The target was an OmpR/PhoB-type domain-containing protein from Bacillales: MSALLRRRTPKSTIEVDGLLWDEDRFELTYGKHFIKLTPKEFLMVGHLMKNTNKVFTREQLIQLIWGFDSETEGRTIDSHVRNVREKIRQSGFPINDHFITVWGMGYKWIHEME

The starting binder was a nanobody, numbered here sequentially along its chain: QVQLQESGGGLVQAGGSLRLSCTVSGRVRRHDAIGWFRQAAGKGREFVAAMTSGGDSTYHTDSVKGRFTISKDSAKNTMYLQMNSLKPEDTAVYYCAHLRAPSYSIRESDVDNWGQGTQVTVSS

Computed backbone of the complex, before any changes:
Amino acid sequence: MSALLRRRTPKSTIEVDGLLWDEDRFELTYGKHFIKLTPKEFLMVGHLMKNTNKVFTREQLIQLIWGFDSETEGRTIDSHVRNVREKIRQSGFPINDHFITVWGMGYKWIHEME
Amino acid sequence: QVQLQESGGGLVQAGGSLRLSCTVSGRVRRHDAIGWFRQAAGKGREFVAAMTSGGDSTYHTDSVKGRFTISKDSAKNTMYLQMNSLKPEDTAVYYCAHLRAPSYSIRESDVDNWGQGTQVTVSS
């Protein structure tokens, strides 16, 4: 694997342990499994995967996905996270080891075993 | 199949303390949660406190924050709820609960496995 090639090619994809997020195709896949997400869910997953180990507050996720003037409450984000986790879990990807709840703060994505 | 066994309930006077135990058997992943719900007579089960199985994160509902502390003994596969400054309003059946994918806000419907419950009664 060449780090030089990665620096010179515009990236539209992110891959973590076989979970592939493709911005250009608007597709999330695990192996041969297509994971159907709503547009908002897809964008949320992408933001988290791009920023591994960073904790996003529920308010930050609302702002990133629904905008600053959204009336969306934090419980609405929690419902979206539940839906996303379930959809990804159905593909066989071990989402519970990656998409982590941090009580008191928000949510984060991790991709390394601790 | 995850199995949960509560113990430690009983009768205590207001202002007193009690420690509940939940012994956990079966497969529980590091980022799963083990926690406590309670059910007062005539009411639904409400969330009290939870901890991720790995011990990385805890959460307490506002009405018990500062009075109740959740902890674990990994060698014994046991989670504890230390309840201090007990009030009559804390009287309920307390249930240990297992959640495979805890969300930030926890609902009764998020629970994957329940214990049998242990009665806590706080007299005035």
């Amino acid at each position: 694997m060449s780090a030089l090639l990665r620096r010179r090619t515009p990236k539209s994809t992110i891959e973590v342990d076989g979970l592939l997020w493709d911005e250009d195709r608007f597709e999330l896949t695990y192996g041969k499994h297509f994971i159907k997400l709503t547009p908002k869910e897809f964008l949320m997953v992408g933001h988290l995967m791009k920023n591994t180990n960073k904790v996003f507050t529920r308010e930050q996720l609302i702002q990133l996905i629904w905008g600053f003037d959204s009336e969306t409450e934090g419980r609405t984000i929690d419902s979206h996270v539940r839906n996303v986790r379930e959809k990804i879990r159905q593909s066989g990807f071990p989402i519970n080891d990656h998409f982590i709840t941090v009580w008191g703060m928000g949510y984060k994505w991790i991709h390394e075993m601790e | 199949q995850v199995q949960l066994q509560e113990s430690g309930g009983g009768l205590v006077q207001a202002g007193g303390s009690l420690r509940l135990s939940c012994t956990v058997s079966g497969r529980v992943r590091r980022h799963d949660a083990i926690g406590w719900f309670r059910q007062a007579a005539g009411k639904g089960r409400e969330f009290v406190a939870a901890m991720t199985s790995g011990g990385d994160s805890t959460y307490h509902t506002d009405s018990v924050k500062g009075r109740f502390t959740i902890s674990k003994d990994s060698a014994k596969n046991t989670m504890y709820l230390q309840m201090n400054s007990l009030k009559p309003e804390d009287t309920a059946v307390y249930y240990c609960a297992h959640l495979r994918a805890p969300s930030y806000s926890i609902r009764e419907s998020d629970v994957d496995n329940w214990g049998q419950g242990t009665q806590v009664t706080v007299s005035s």

Every structure and outcome I describe came from computation, and none from experiment.

The first design combined D32I, T52I and Y104R in the binder, and its predicted affinity trailed far behind that of the starting nanobody. D32 had made no lasting contact and T52 had only grazed target W103, but Y104 had nestled among target R58, T101 and the stretch from W103 to Y107. Arginine may have been repelled by R58, though no reliable bound structure emerged to check this.

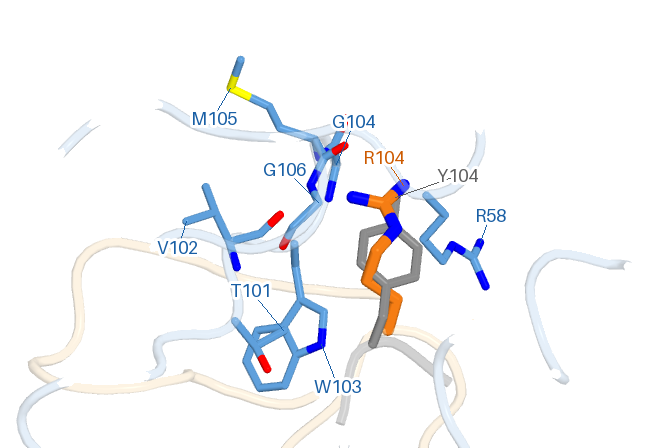
Y104R is overlaid on the earlier pose near target R58 and W103, with the old side chain gray, the new one orange and target residues blue. Each close-up shows one of several predicted models, with close polar atoms joined by dashes; some don't hold up in repeat predictions, and the text doesn't count them.

The way I saw it, S57P, Y104D and S105G together were a large loss for predicted binding. Binder S57 had hydrogen-bonded to the backbone of target W103, and S105 to target D78. The complex could not be modelled with confidence, but removing both hydroxyls and the tyrosine ring plausibly cost too much.

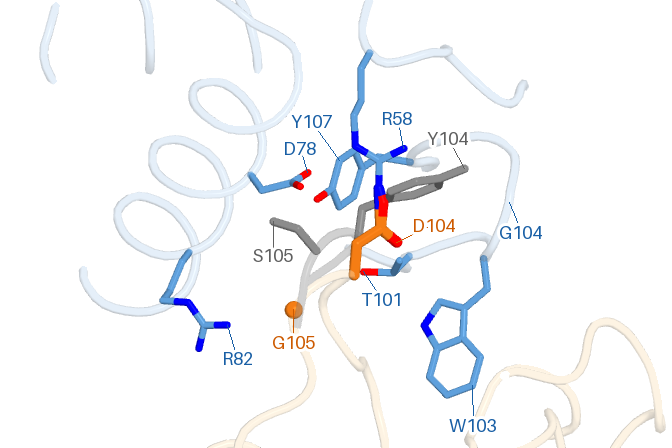
Y104D and S105G are shown with target R58, D78, W103 and Y107.

In the design with S57R and P102D, the binder's modelled hold was far weaker, and its placement uncertain. Binder P102 had rested against target W103 while its backbone bonded to R85 and T101. Proline's rigidity may have supported those bonds, but I could not separate the two substitutions.

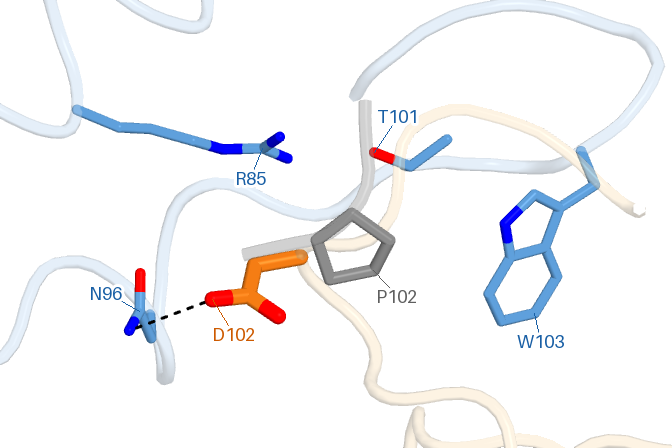
P102D is shown with target R85, N96, T101 and W103.

I called S103T a winner for predicted binding. Like serine, the binder's threonine hydrogen-bonded to target R82 and, through its backbone, to W103, but it also pressed against D78. The extra methyl group probably improved the fit, even though binder Y104 lost its packing against target T101 and its hydrogen bond to G104. This design became the current lead.

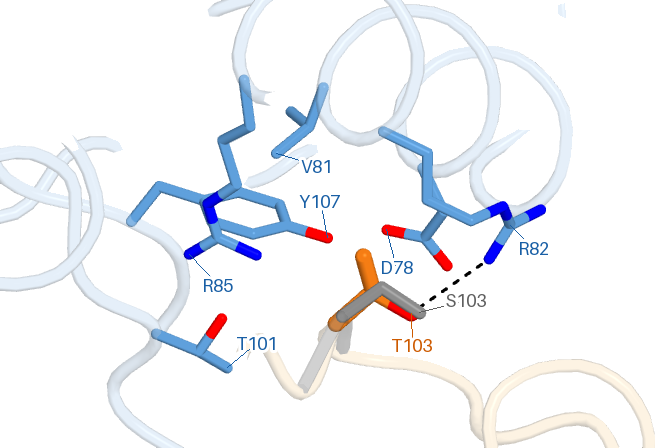
S103T is shown with target D78, R82 and Y107.

The computed affinity conferred by A50I with Y104L exceeded that of the current lead. Isoleucine met target W103, as alanine had, with a larger nonpolar side chain. Leucine gave up tyrosine's packing against target G104 and M105 and a backbone bond to W103, but reached T101. Binder S57 and T103 also gained packing against target W103 and Y107, respectively. Both substitutions were carried forward, with neither taking sole credit.

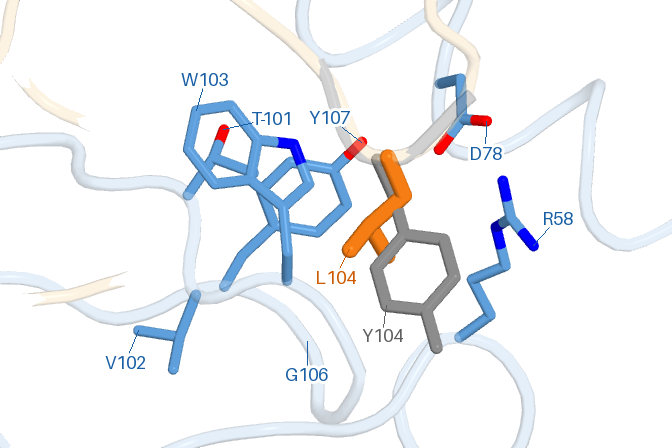
Y104L is shown with target R58, T101, W103 and Y107.

As I saw it, I50Y, T52F and S105R were a heavy loss for expected binding. Binder I50 and T52 had both leaned on target W103, while S105 had hydrogen-bonded to target R58 and D78. With no trustworthy pose, I could only suspect crowding around the tryptophan or repulsion from the target's arginines.

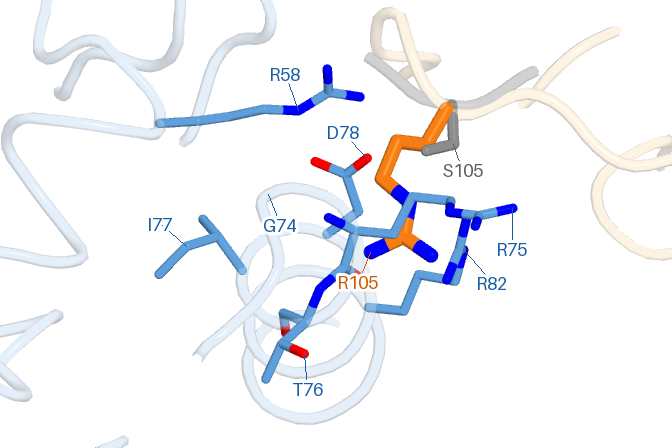
S105R is overlaid on the earlier pose near target R58, D78 and R82.

With A101G and R107Y, the binder's predicted hold was much weaker, and no convincing complex emerged. The backbone of binder A101 had bonded to target R85, and binder R107 had lain against target R82 despite their like charges. Glycine may have loosened the CDR3 loop, or tyrosine may have fitted poorly.

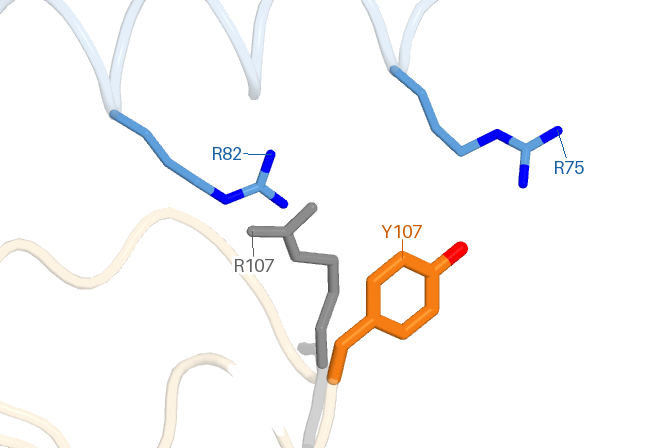
R107Y is overlaid on the earlier pose beside target R75 and R82.

I called I50T with S57T a loser for modelled binding. Binder T50 still met target W103, but T57 hardly reached it, losing serine's packing and its hydrogen bond to that residue's backbone. A new backbone bond from binder S105 to target R82 apparently did not compensate.

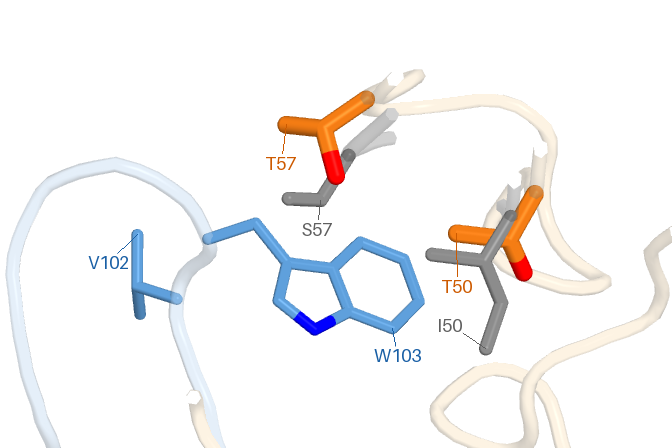
S57T and I50T are shown with target V102 and W103.

The predicted affinity conferred by I50P trailed that of the current lead. Binder positions 50 and 33 lost their packing against target W103, and S57 and T103 lost their hydrogen bonds to it. Proline lacks a backbone amide hydrogen and suits strands poorly, so it may have distorted the surface cradling the tryptophan.

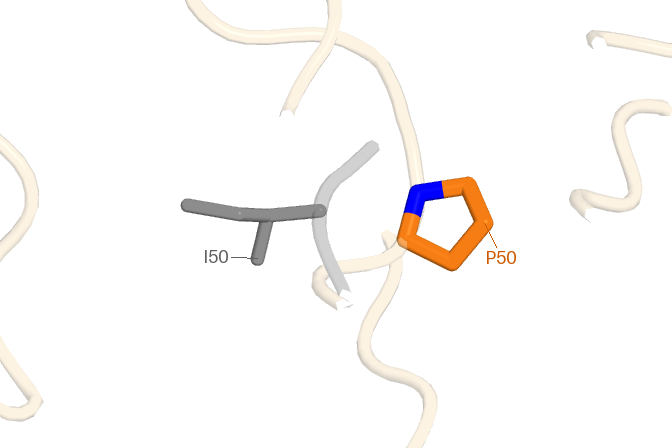
I50P is shown with the old binder overlaid on the new pose and no target residue near enough to draw.

The way I saw it, I50T alone was a non-event for computed binding, and the current lead kept I50. Threonine, branched like isoleucine, preserved the contact with target W103. That pointed to S57T as the likely liability in the earlier pair.

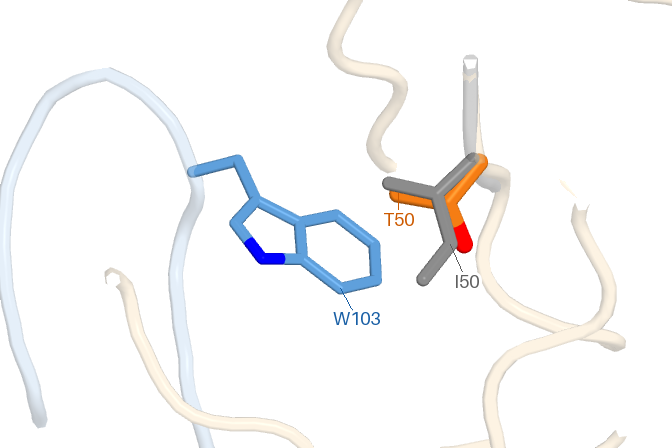
I50T is shown beside target W103.

In the S105E design, the binder's modelled hold was stronger. Serine's side-chain hydrogen bonds to target R58 and D78 disappeared, but glutamate kept the backbone bond and packing with D78 and formed a salt bridge with target R82. In this arginine-rich patch, attraction presumably outweighed the like charge of D78. E105 joined the current lead.

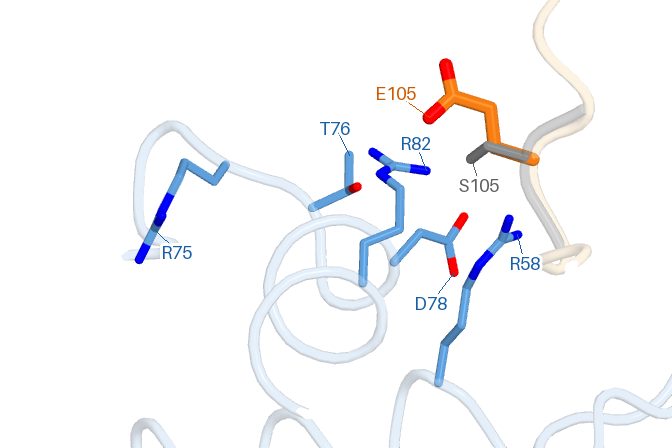
S105E is shown with target R58, R75, D78 and R82.

I called R30A, S57Y and D110E a loser for predicted binding, by a wide margin. Binder R30 had only brushed target E114, whereas S57 had bonded to the backbone of W103 and D110 had paired with target R82. A bulky ring or a longer acid could have upset those contacts, but the pose was too uncertain to tell.

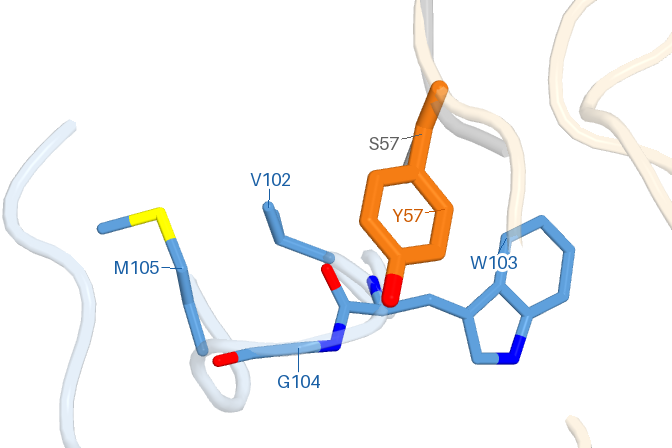
S57Y is overlaid on the earlier pose near target V102, W103, G104 and M105.

The expected affinity with H31I and T103H fell far short of the current lead's. Binder H31 had rested on target I100 and I110, while T103 had fitted among target D78, R82 and Y107. Histidine may have been too large for that space, though I had no dependable structure and could not rule out H31I.

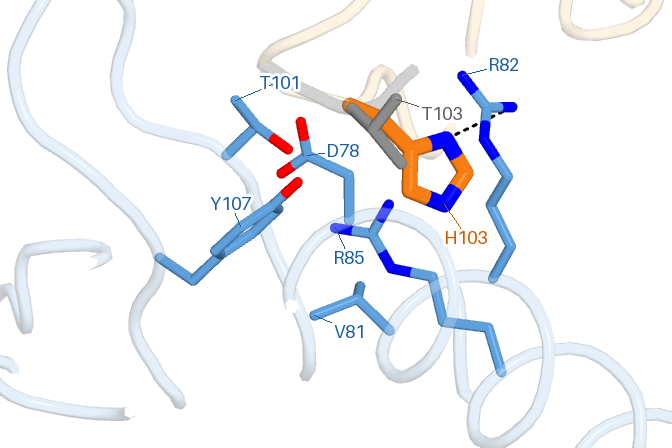
T103H is shown with target D78, R82, R85 and Y107.

To my eye, L104D was a large loss for predicted binding. Aspartate gained a salt bridge with target R58 and a hydrogen bond to the backbone of G104, but lost leucine's packing against T101 and G106. Binder T103 also parted from target Y107, and E105 lost its bridge to target R82. I inferred that this site valued nonpolar bulk above charge pairing, consistent with the earlier designs containing Y104R and Y104D.

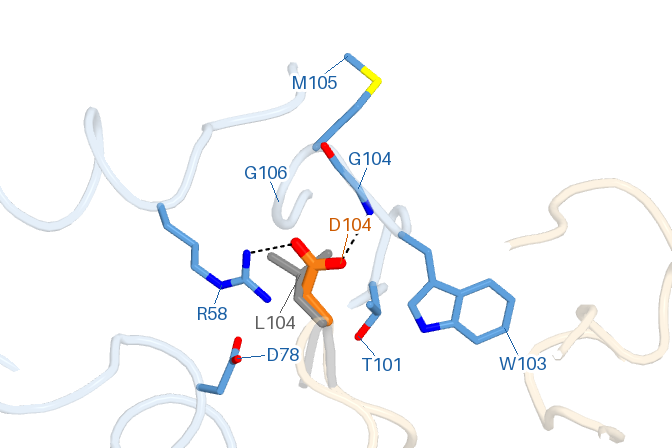
L104D is shown with target R58, T101, W103 and G106.

With D32E, S57N and T58S, the binder's computed hold was stronger. Asparagine kept serine's packing against target W103 and the bond to its backbone, and also reached V102. Binder position 32 still made no lasting contact, and 58 still only skimmed W103. The added reach offered a possible explanation, but no design isolated it. All three substitutions entered the current lead.

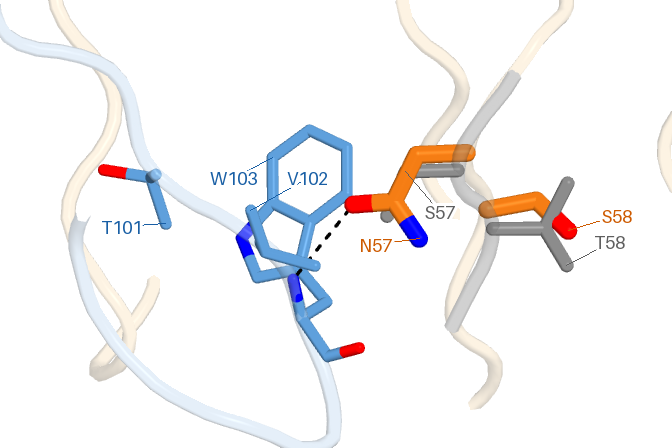
S57N and T58S are shown with target T101, V102 and W103.

I called T103F a heavy loser for modelled binding. The ring lay against target V81, R82 and R85, giving up threonine's hydrogen bond to R82 and its packing with D78 and Y107. Binder A101, L104 and R107 lost contacts too, suggesting that the bulk had displaced the loop.

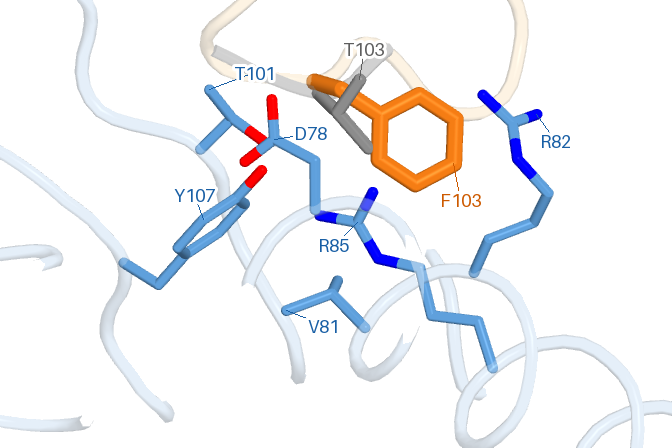
T103F is shown with target D78, V81, R82 and R85.

The best design overall carried D32E, A50I, S57N, T58S, S103T, Y104L and S105E, and was predicted to bind far better than the start, with a confidently modelled interface: QVQLQESGGGLVQAGGSLRLSCTVSGRVRRHEAIGWFRQAAGKGREFVAIMTSGGDNSYHTDSVKGRFTISKDSAKNTMYLQMNSLKPEDTAVYYCAHLRAPTLEIRESDVDNWGQGTQVTVSS

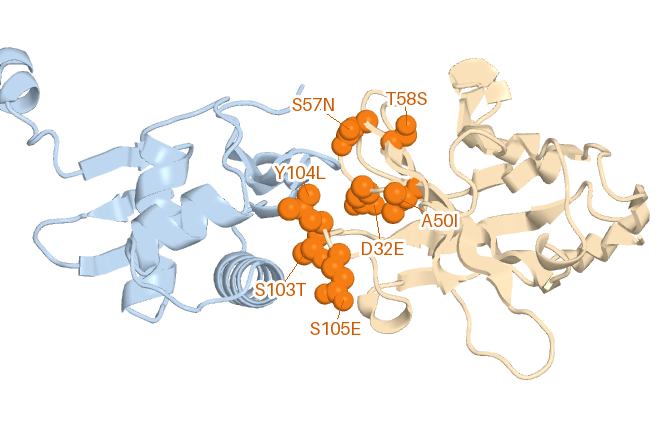
The final complex is shown with the target pale blue, the binder pale orange and the side chains that differ from the start as orange spheres.

So what did this target want from a binder? The predictions favored a snug cradle for target W103, built from binder A33, I50, T52, N57, Y59, P102 and I106. Position 50 accepted branched isoleucine or threonine, and 57 suited serine or asparagine, compact polar residues that bonded to the target's backbone.

In CDR3, they favored a small hydrogen-bonding threonine at 103, nonpolar bulk such as leucine at 104, and glutamate at 105. The salt bridge from E105 was absent in the final model, so that explanation remained tentative. Binder D110 paired with target R82, R29 paired with target D97, and H31 rested on target I100 and I110, though none was tested alone.

The predictions argued against proline at binder position 50, a large ring at 103, aspartate at 104 and probably threonine at 57. They also showed that a new salt bridge could be a poor trade when it came at the cost of close packing.